User: The target is a DNA-binding IclR family transcriptional regulator from Burkholderiales.

Target sequence: MSASSDKALSAPIRKSCDLFRLLAGHVVLGLAPGEIAKGLDVSPSWVSVNLPALAAETGFVEQVPGTNRWRLGPALARIGITVATELNAARQNLDELSRRYATPL

Starting minibinder: GEILDFDDEDLFDDNNLFVYGQKVELDDDDDKEYYLVIYYNTSEGKYYAFLIEQDDDDAKALGKIEVDESEVPQ

Modelled complex:
Amino acid sequence: MSASSDKALSAPIRKSCDLFRLLAGHVVLGLAPGEIAKGLDVSPSWVSVNLPALAAETGFVEQVPGTNRWRLGPALARIGITVATELNAARQNLDELSRRYATPL
Amino acid sequence: GEILDFDDEDLFDDNNLFVYGQKVELDDDDDKEYYLVIYYNTSEGKYYAFLIEQDDDDAKALGKIEVDESEVPQ
């Protein structure tokens, strides 16, 4: 908790990050605009402006087809997959190195 | 169309499907951004356009009008 009256992140950045965390609990069915507005403590107008803009410009959220609901977009999921893939590759390399050094003098 | 009475919570209507959004430029205020957002209301079978003002993380609807499908950008 910040000790000052000012927080470190600007409100738009903080709300966007909070949005991603909120939607992470609702990956398949998503959330309706009212649920998002409540979860982020923002107005209905904020959701109407910012979610479509985020979707169009980043792909990190997407509208659930044929509904008014929003969920995380594939672009954001690919970032996480990249992390997992790189860590698994590093673990395999370390295991290999360990085997090469397994016999002490 | 005609400017309609509305609440900001009209945007929560479960029957409103987002159709189109566009940032628009107005001469009135350098610090604020303005957006046109169009919904199709499945219950009423009508398109509604909202003008929304955003100042940092505060946003509010300034106006609502009914529009024809032909007026919706493609």

Model: Every structure and outcome here is a computer prediction, with no lab measurement behind it.

User: Would mutating binder Asp8 to Glu hurt how it sticks to the target?

Model: No, it is predicted to help. In the binder's first helix, Asp8 rests against target Pro44 and hydrogen-bonds to Ser45. Glu keeps these contacts and also bonds to the Ser45 backbone, probably thanks to its longer reach. This mutant becomes the parent sequence.

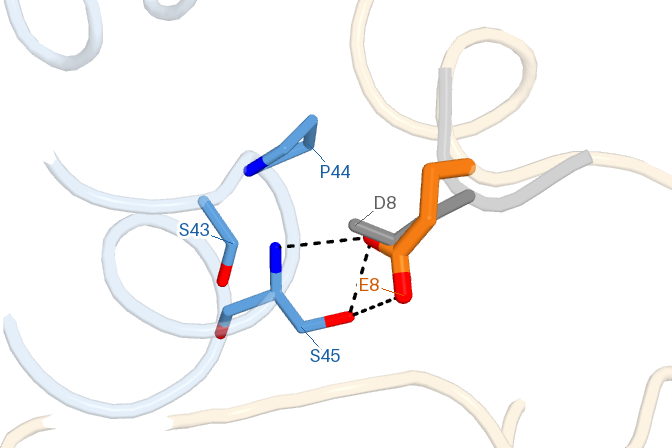
Binder Asp8 to Glu, with the old side chain gray, the new one orange, and target Ser43, Pro44 and Ser45 blue. These views use one predicted model apiece and draw its polar contacts as dashes; the text follows the consensus of the predictions, so the two can differ.

User: Does the Phe18 to Pro mutant bind more tightly than the parent sequence?

Model: No, predicted binding is weaker, so Phe18 stays. Its ring, on the binder's first strand, lies against target Pro52, whereas proline meets Gln63 and Asn68. Binder Asp57 gains a backbone hydrogen bond to target Trp46, but binder Val37 leaves target Ser48. In this sequence, the new contacts apparently do not repay the losses.

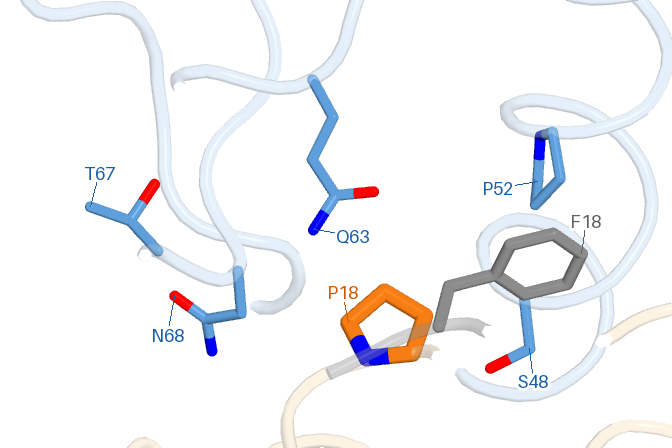
Binder Phe18 to Pro, with target Pro52, Gln63 and Asn68.

User: Is Glu8 to Val a gain-of-affinity mutation?

Model: No, it reduces predicted affinity, and Glu8 is kept. The mutant cannot be placed reliably on the target, so its contacts are unknown. Valine's short, nonpolar side chain cannot make glutamate's hydrogen bonds to target Ser45, which is a plausible cause.

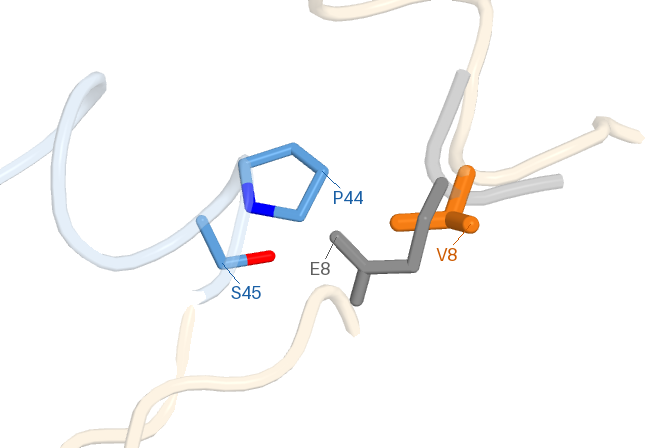
Binder Glu8 to Val, with target Pro44 and Ser45.

User: Could Asn16 to Thr with Tyr35 to Phe cost the binder some grip?

Model: Yes, the modelled grip loosens, and neither is adopted. Binder position 16 still only grazes target Asn68, and position 35, on the second strand, still sits against target Val49. Elsewhere, the binder gains contacts with target Asn68, but its Glu8 loses the bond to the target's Ser45 backbone, its Leu11 shifts from Ser45 to Ser48, and its Val37 leaves Ser48. These shifts may explain the drop, though neither mutation can be singled out.

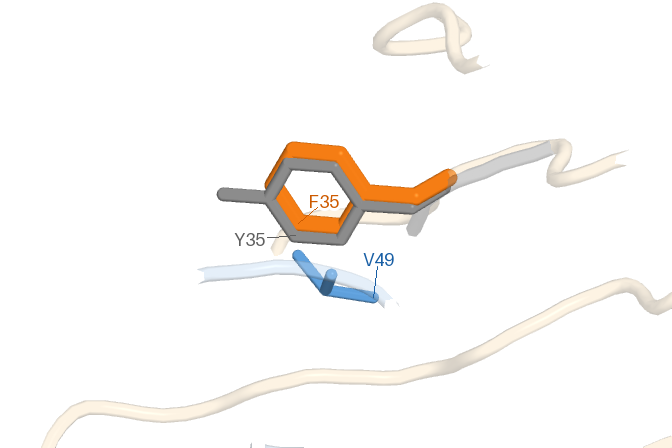
Binder Tyr35 to Phe, with target Val49.

User: Do Glu8 to Lys, Leu17 to Gly and Gln54 to Met together give better affinity?

Model: No, predicted affinity is far poorer, with no dependable binding arrangement. In the parent sequence, which stands, Glu8 bonds to target Ser45, Leu17 touches target Thr67, and Gln54 bonds to target Asn50. The mutations reverse a charge, remove a side chain and replace a polar amide, and any of these could contribute.

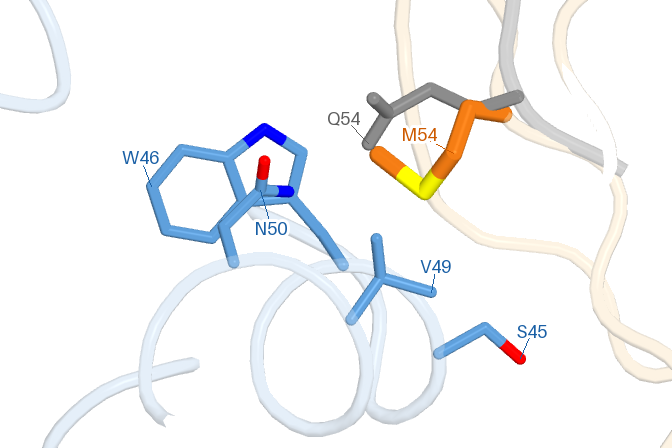
Binder Gln54 to Met, overlaid on the parent sequence's pose, with target Ser45, Trp46, Val49 and Asn50.

User: Would Tyr39 to Asn with Lys60 to Asn hurt binding?

Model: No, the prediction shows no real effect. Binder Tyr39 touches and hydrogen-bonds to target Ser48, while the shorter Asn finds no lasting contact. Position 60 skims target Ser45 either way. Binder Leu17 picks up target Asn68, and binder Asp57 trades contact with target Ala11 for a backbone hydrogen bond to Lys15, perhaps compensating. The parent sequence is unchanged.

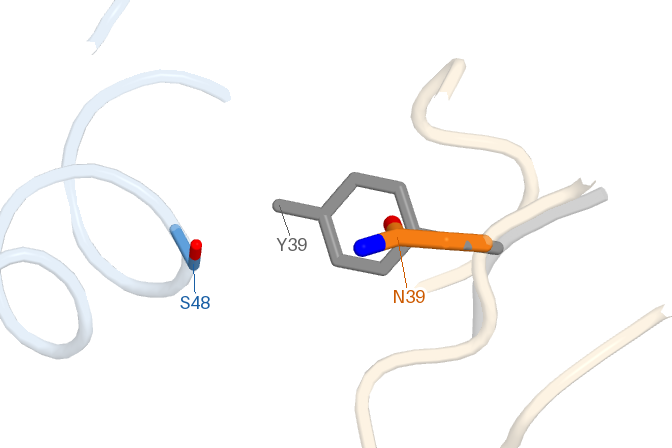
Binder Tyr39 to Asn, with target Ser48.

User: Does the mutant with Val37 to Met and Asp57 to Leu bind more tightly?

Model: No, computed binding is essentially unchanged, and neither is kept. Binder Val37 touches target Ser48, while the longer Met reaches Val49 and Pro52. In a binder loop, Leu57 gives up Asp's packing against target Ala11 and Lys15 but makes a backbone hydrogen bond to Lys15. Along with shifts around target Ser48 and Asn68, this looks like an even exchange.

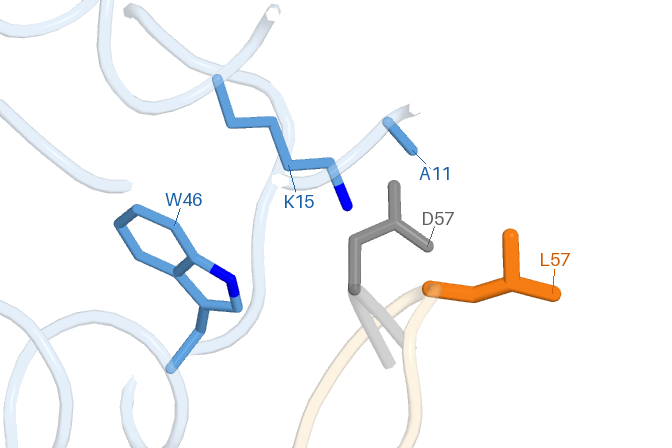
Binder Asp57 to Leu, with target Ala11, Lys15 and Trp46.

User: Is Glu8 to Arg with Asp13 to Gly and Phe18 to Ile a gain-of-affinity combination?

Model: No, predicted affinity falls sharply, and all three are dropped. No trustworthy complex emerges, so only the old contacts offer clues. Binder Glu8 bonds to target Ser45, Asp13 brushes target Asn68, and Phe18 leans on target Pro52. Losing Glu8 is a reasonable suspect, since valine alone there also does harm, but the other mutations may add to it.

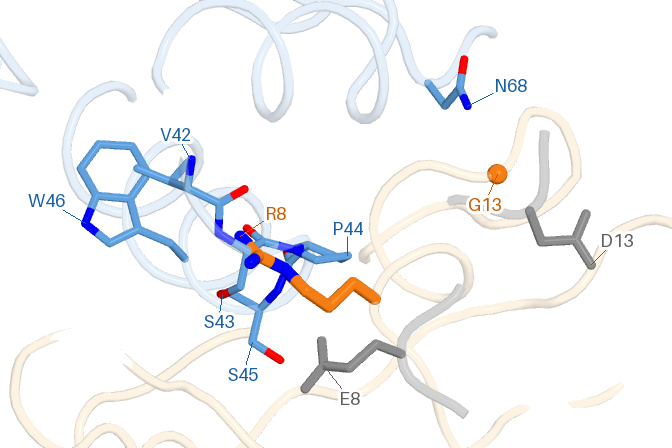
Binder Glu8 to Arg and Asp13 to Gly, overlaid on the parent sequence's pose, with target Pro44, Ser45 and Asn68.

User: Could Phe18 to Thr, Gln54 to Asn and Ala59 to Trp loosen the grip?

Model: No, the predicted grip stays about as before. Thr18 still meets target Pro52, while the shorter Asn54 loses the bond to target Asn50. On the binder's fourth strand, Trp59 keeps alanine's contacts with target Ser43, Ser45 and Trp46 and adds Val49. That larger surface may offset the losses, which include binder Glu8's bond to the target's Ser45 backbone. The parent sequence stands.

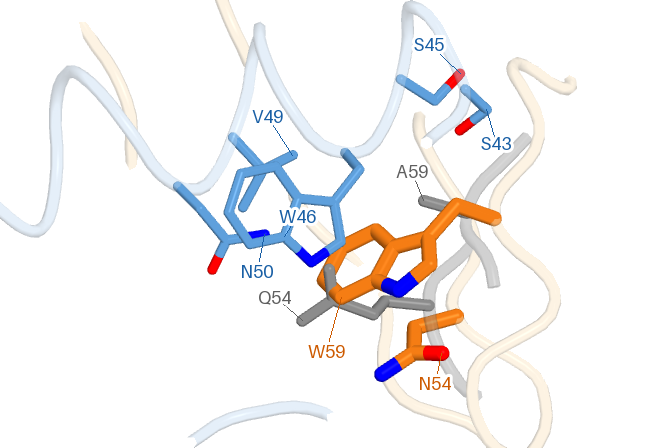
Binder Ala59 to Trp and Gln54 to Asn, with target Ser43, Ser45, Trp46, Val49 and Asn50.

User: Does Asp14 to Pro with Gly21 to Leu give better affinity?

Model: Yes, predicted affinity is better, and both join the parent sequence. Gly21, on the first strand, has no stable contact, but leucine lies against target Pro52 and Ala53. Loop position 14 only grazes target Asn68 before and after, and binder Leu11 replaces Val37 against target Ser48. Covering a nonpolar patch of target helix is the likeliest benefit, although proline could also help by stiffening the loop.

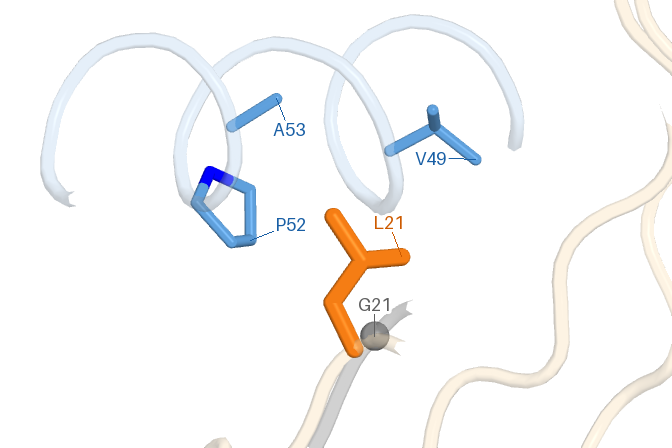
Binder Gly21 to Leu, with target Val49, Pro52 and Ala53.

User: Would Asp10 to Glu with Tyr35 to Phe hurt binding?

Model: No, the pair is expected to help, and both are carried forward. Position 10, in the binder's helix, makes no lasting contact in either form, and Phe35 sits on target Val49 as Tyr does. Binder Leu21 now also reaches Val49, and binder Asp13 gains a backbone hydrogen bond to target Asn68. Shedding the hydroxyl may suit this nonpolar patch, but Phe35 fares worse in the earlier pairing with Thr16, so any benefit seems to depend on context.

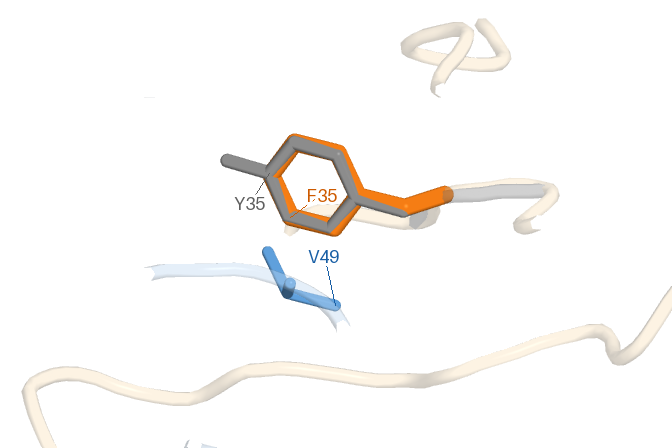
Binder Tyr35 to Phe, with target Val49.

User: Does the mutant with Asp13 to Glu and Leu17 to Ala bind more tightly?

Model: No, modelled binding is weaker, so neither is kept. Glu13 retains the backbone hydrogen bond to target Asn68, but Ala17 loses leucine's contact with target Thr67. That suggests alanine is too small here, though the pair does not isolate it.

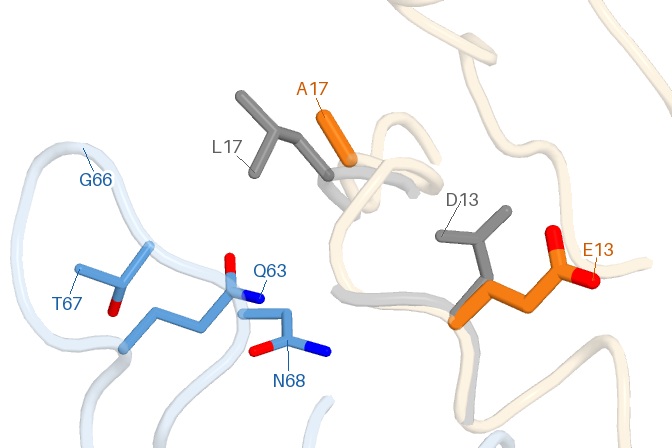
Binder Leu17 to Ala and Asp13 to Glu, with target Gln63, Gly66, Thr67 and Asn68.

User: Is Leu17 to Phe with Leu21 to Pro a gain in affinity?

Model: No, predicted affinity drops steeply, and the parent sequence stays. The contacts do not explain this well. Phe17 keeps target Thr67 and adds Gly66, while Pro21 keeps target Val49, Pro52 and Ala53. Binder Leu11 leaves target Ser45, but other contacts appear. Proline lacks a backbone NH and might disturb the strand at position 21, or Phe17 might fit poorly.

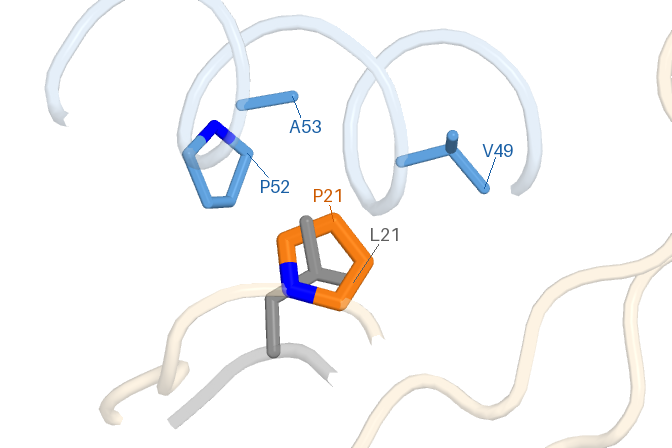
Binder Leu21 to Pro, with target Val49, Pro52 and Ala53.

User: Could Glu8 to Asp with Asn16 to Gly cost some grip?

Model: Yes, the grip is predicted to loosen, and both are discarded. Binder Glu8 touches target Pro44 and bonds to Ser45, while Asp scarcely reaches either. Position 16 stays marginal at target Asn68, and binder Phe18 gains target Trp70. The result fits the earlier preference for the longer acid, though glycine may also make the strand less stable.

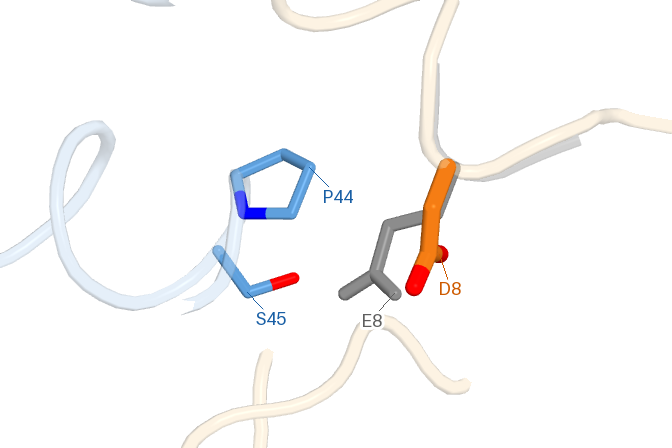
Binder Glu8 to Asp, with target Pro44 and Ser45.

User: Does Val37 to Asn give better affinity than the parent sequence has?

Model: No, computed affinity is far poorer, with no reliable placement on the target, so Val37 stays. It only lightly touches target Ser48 and Val49, too little to explain such a loss. Valine favors strands, and a polar Asn may unsettle the sheet that presents the other contacts.

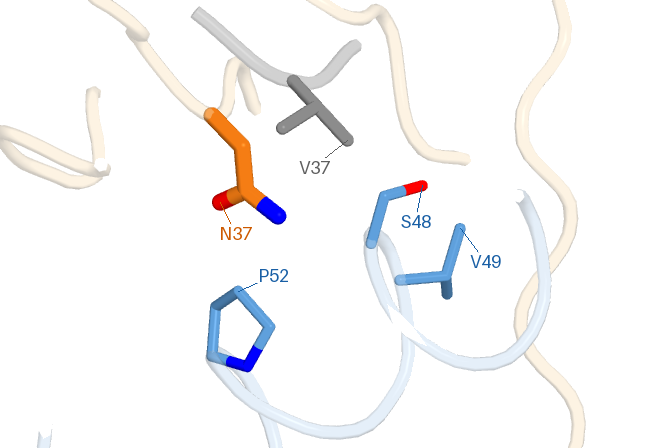
Binder Val37 to Asn, with target Ser48, Val49 and Pro52.

User: Would Phe12 to Leu, Leu17 to Ile and Phe18 to Pro together hurt binding?

Model: No, they are predicted to help, and all three are kept. In the binder's helix, Leu12 holds on to target Pro33, Gly34 and Pro44, but loses Ala37 and a backbone hydrogen bond to Asn68. Ile17 keeps target Thr67. Pro18 leaves target Pro52 for Gln63 and Asn68, with a backbone hydrogen bond to Gln63. Binder Glu8 and Leu21 lose touch with target Pro44 and Val49, respectively.

Pro18 alone is unfavorable in the earlier sequence. It may work here because binder Leu21 now covers target Pro52, or the accompanying mutations may supply the gain.

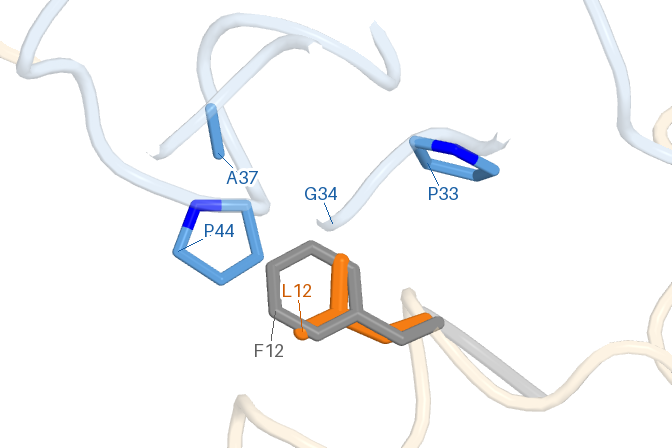
Binder Phe12 to Leu, with target Pro33, Gly34, Ala37 and Pro44.

User: Which design comes out best overall?

Model: This latest mutant does, with a confidently modelled interface and far better predicted binding than the start. It carries Asp8 to Glu, Asp10 to Glu, Phe12 to Leu, Asp14 to Pro, Leu17 to Ile, Phe18 to Pro, Gly21 to Leu and Tyr35 to Phe.

Final sequence: GEILDFDEEELLDPNNIPVYLQKVELDDDDDKEYFLVIYYNTSEGKYYAFLIEQDDDDAKALGKIEVDESEVPQ

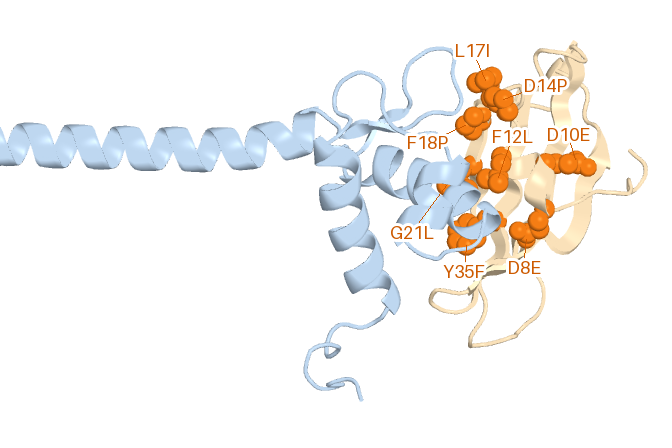
The final complex, with the target pale blue, the binder pale orange, and side chains that differ from the start as orange spheres.

User: What does this target want from a binder?

Model: The predictions favor nonpolar cover along the target helix from Pro44 to Ala53, together with well-placed hydrogen bonds. At binder position 8 they prefer glutamate, which reaches target Ser45. Beside it, binder Leu11 and Leu12 cover target Pro44. Binder Phe35 and Ile52 meet target Val49, and binder Leu21 covers target Pro52 and Ala53.

On the neighboring target strand and loop, they favor Leu or Ile at binder position 17 against target Thr67. Binder Pro18 against target Gln63 is favored only in the later sequence, alongside Leu12, Ile17 and Leu21.

Binder positions 13, 59 and 61 make backbone hydrogen bonds to target Asn68, Ser43 and Ser45, respectively. The bonds from binder Tyr39 and Gln54 appear negotiable, at least when other mutations accompany their loss.

The predictions argue against Val at binder position 8 and Asn at 37, even though position 37 hardly meets the target. Less certainly, because these mutations come in combinations, they also disfavor a positive charge at 8, a tiny residue at 17 and proline at 21.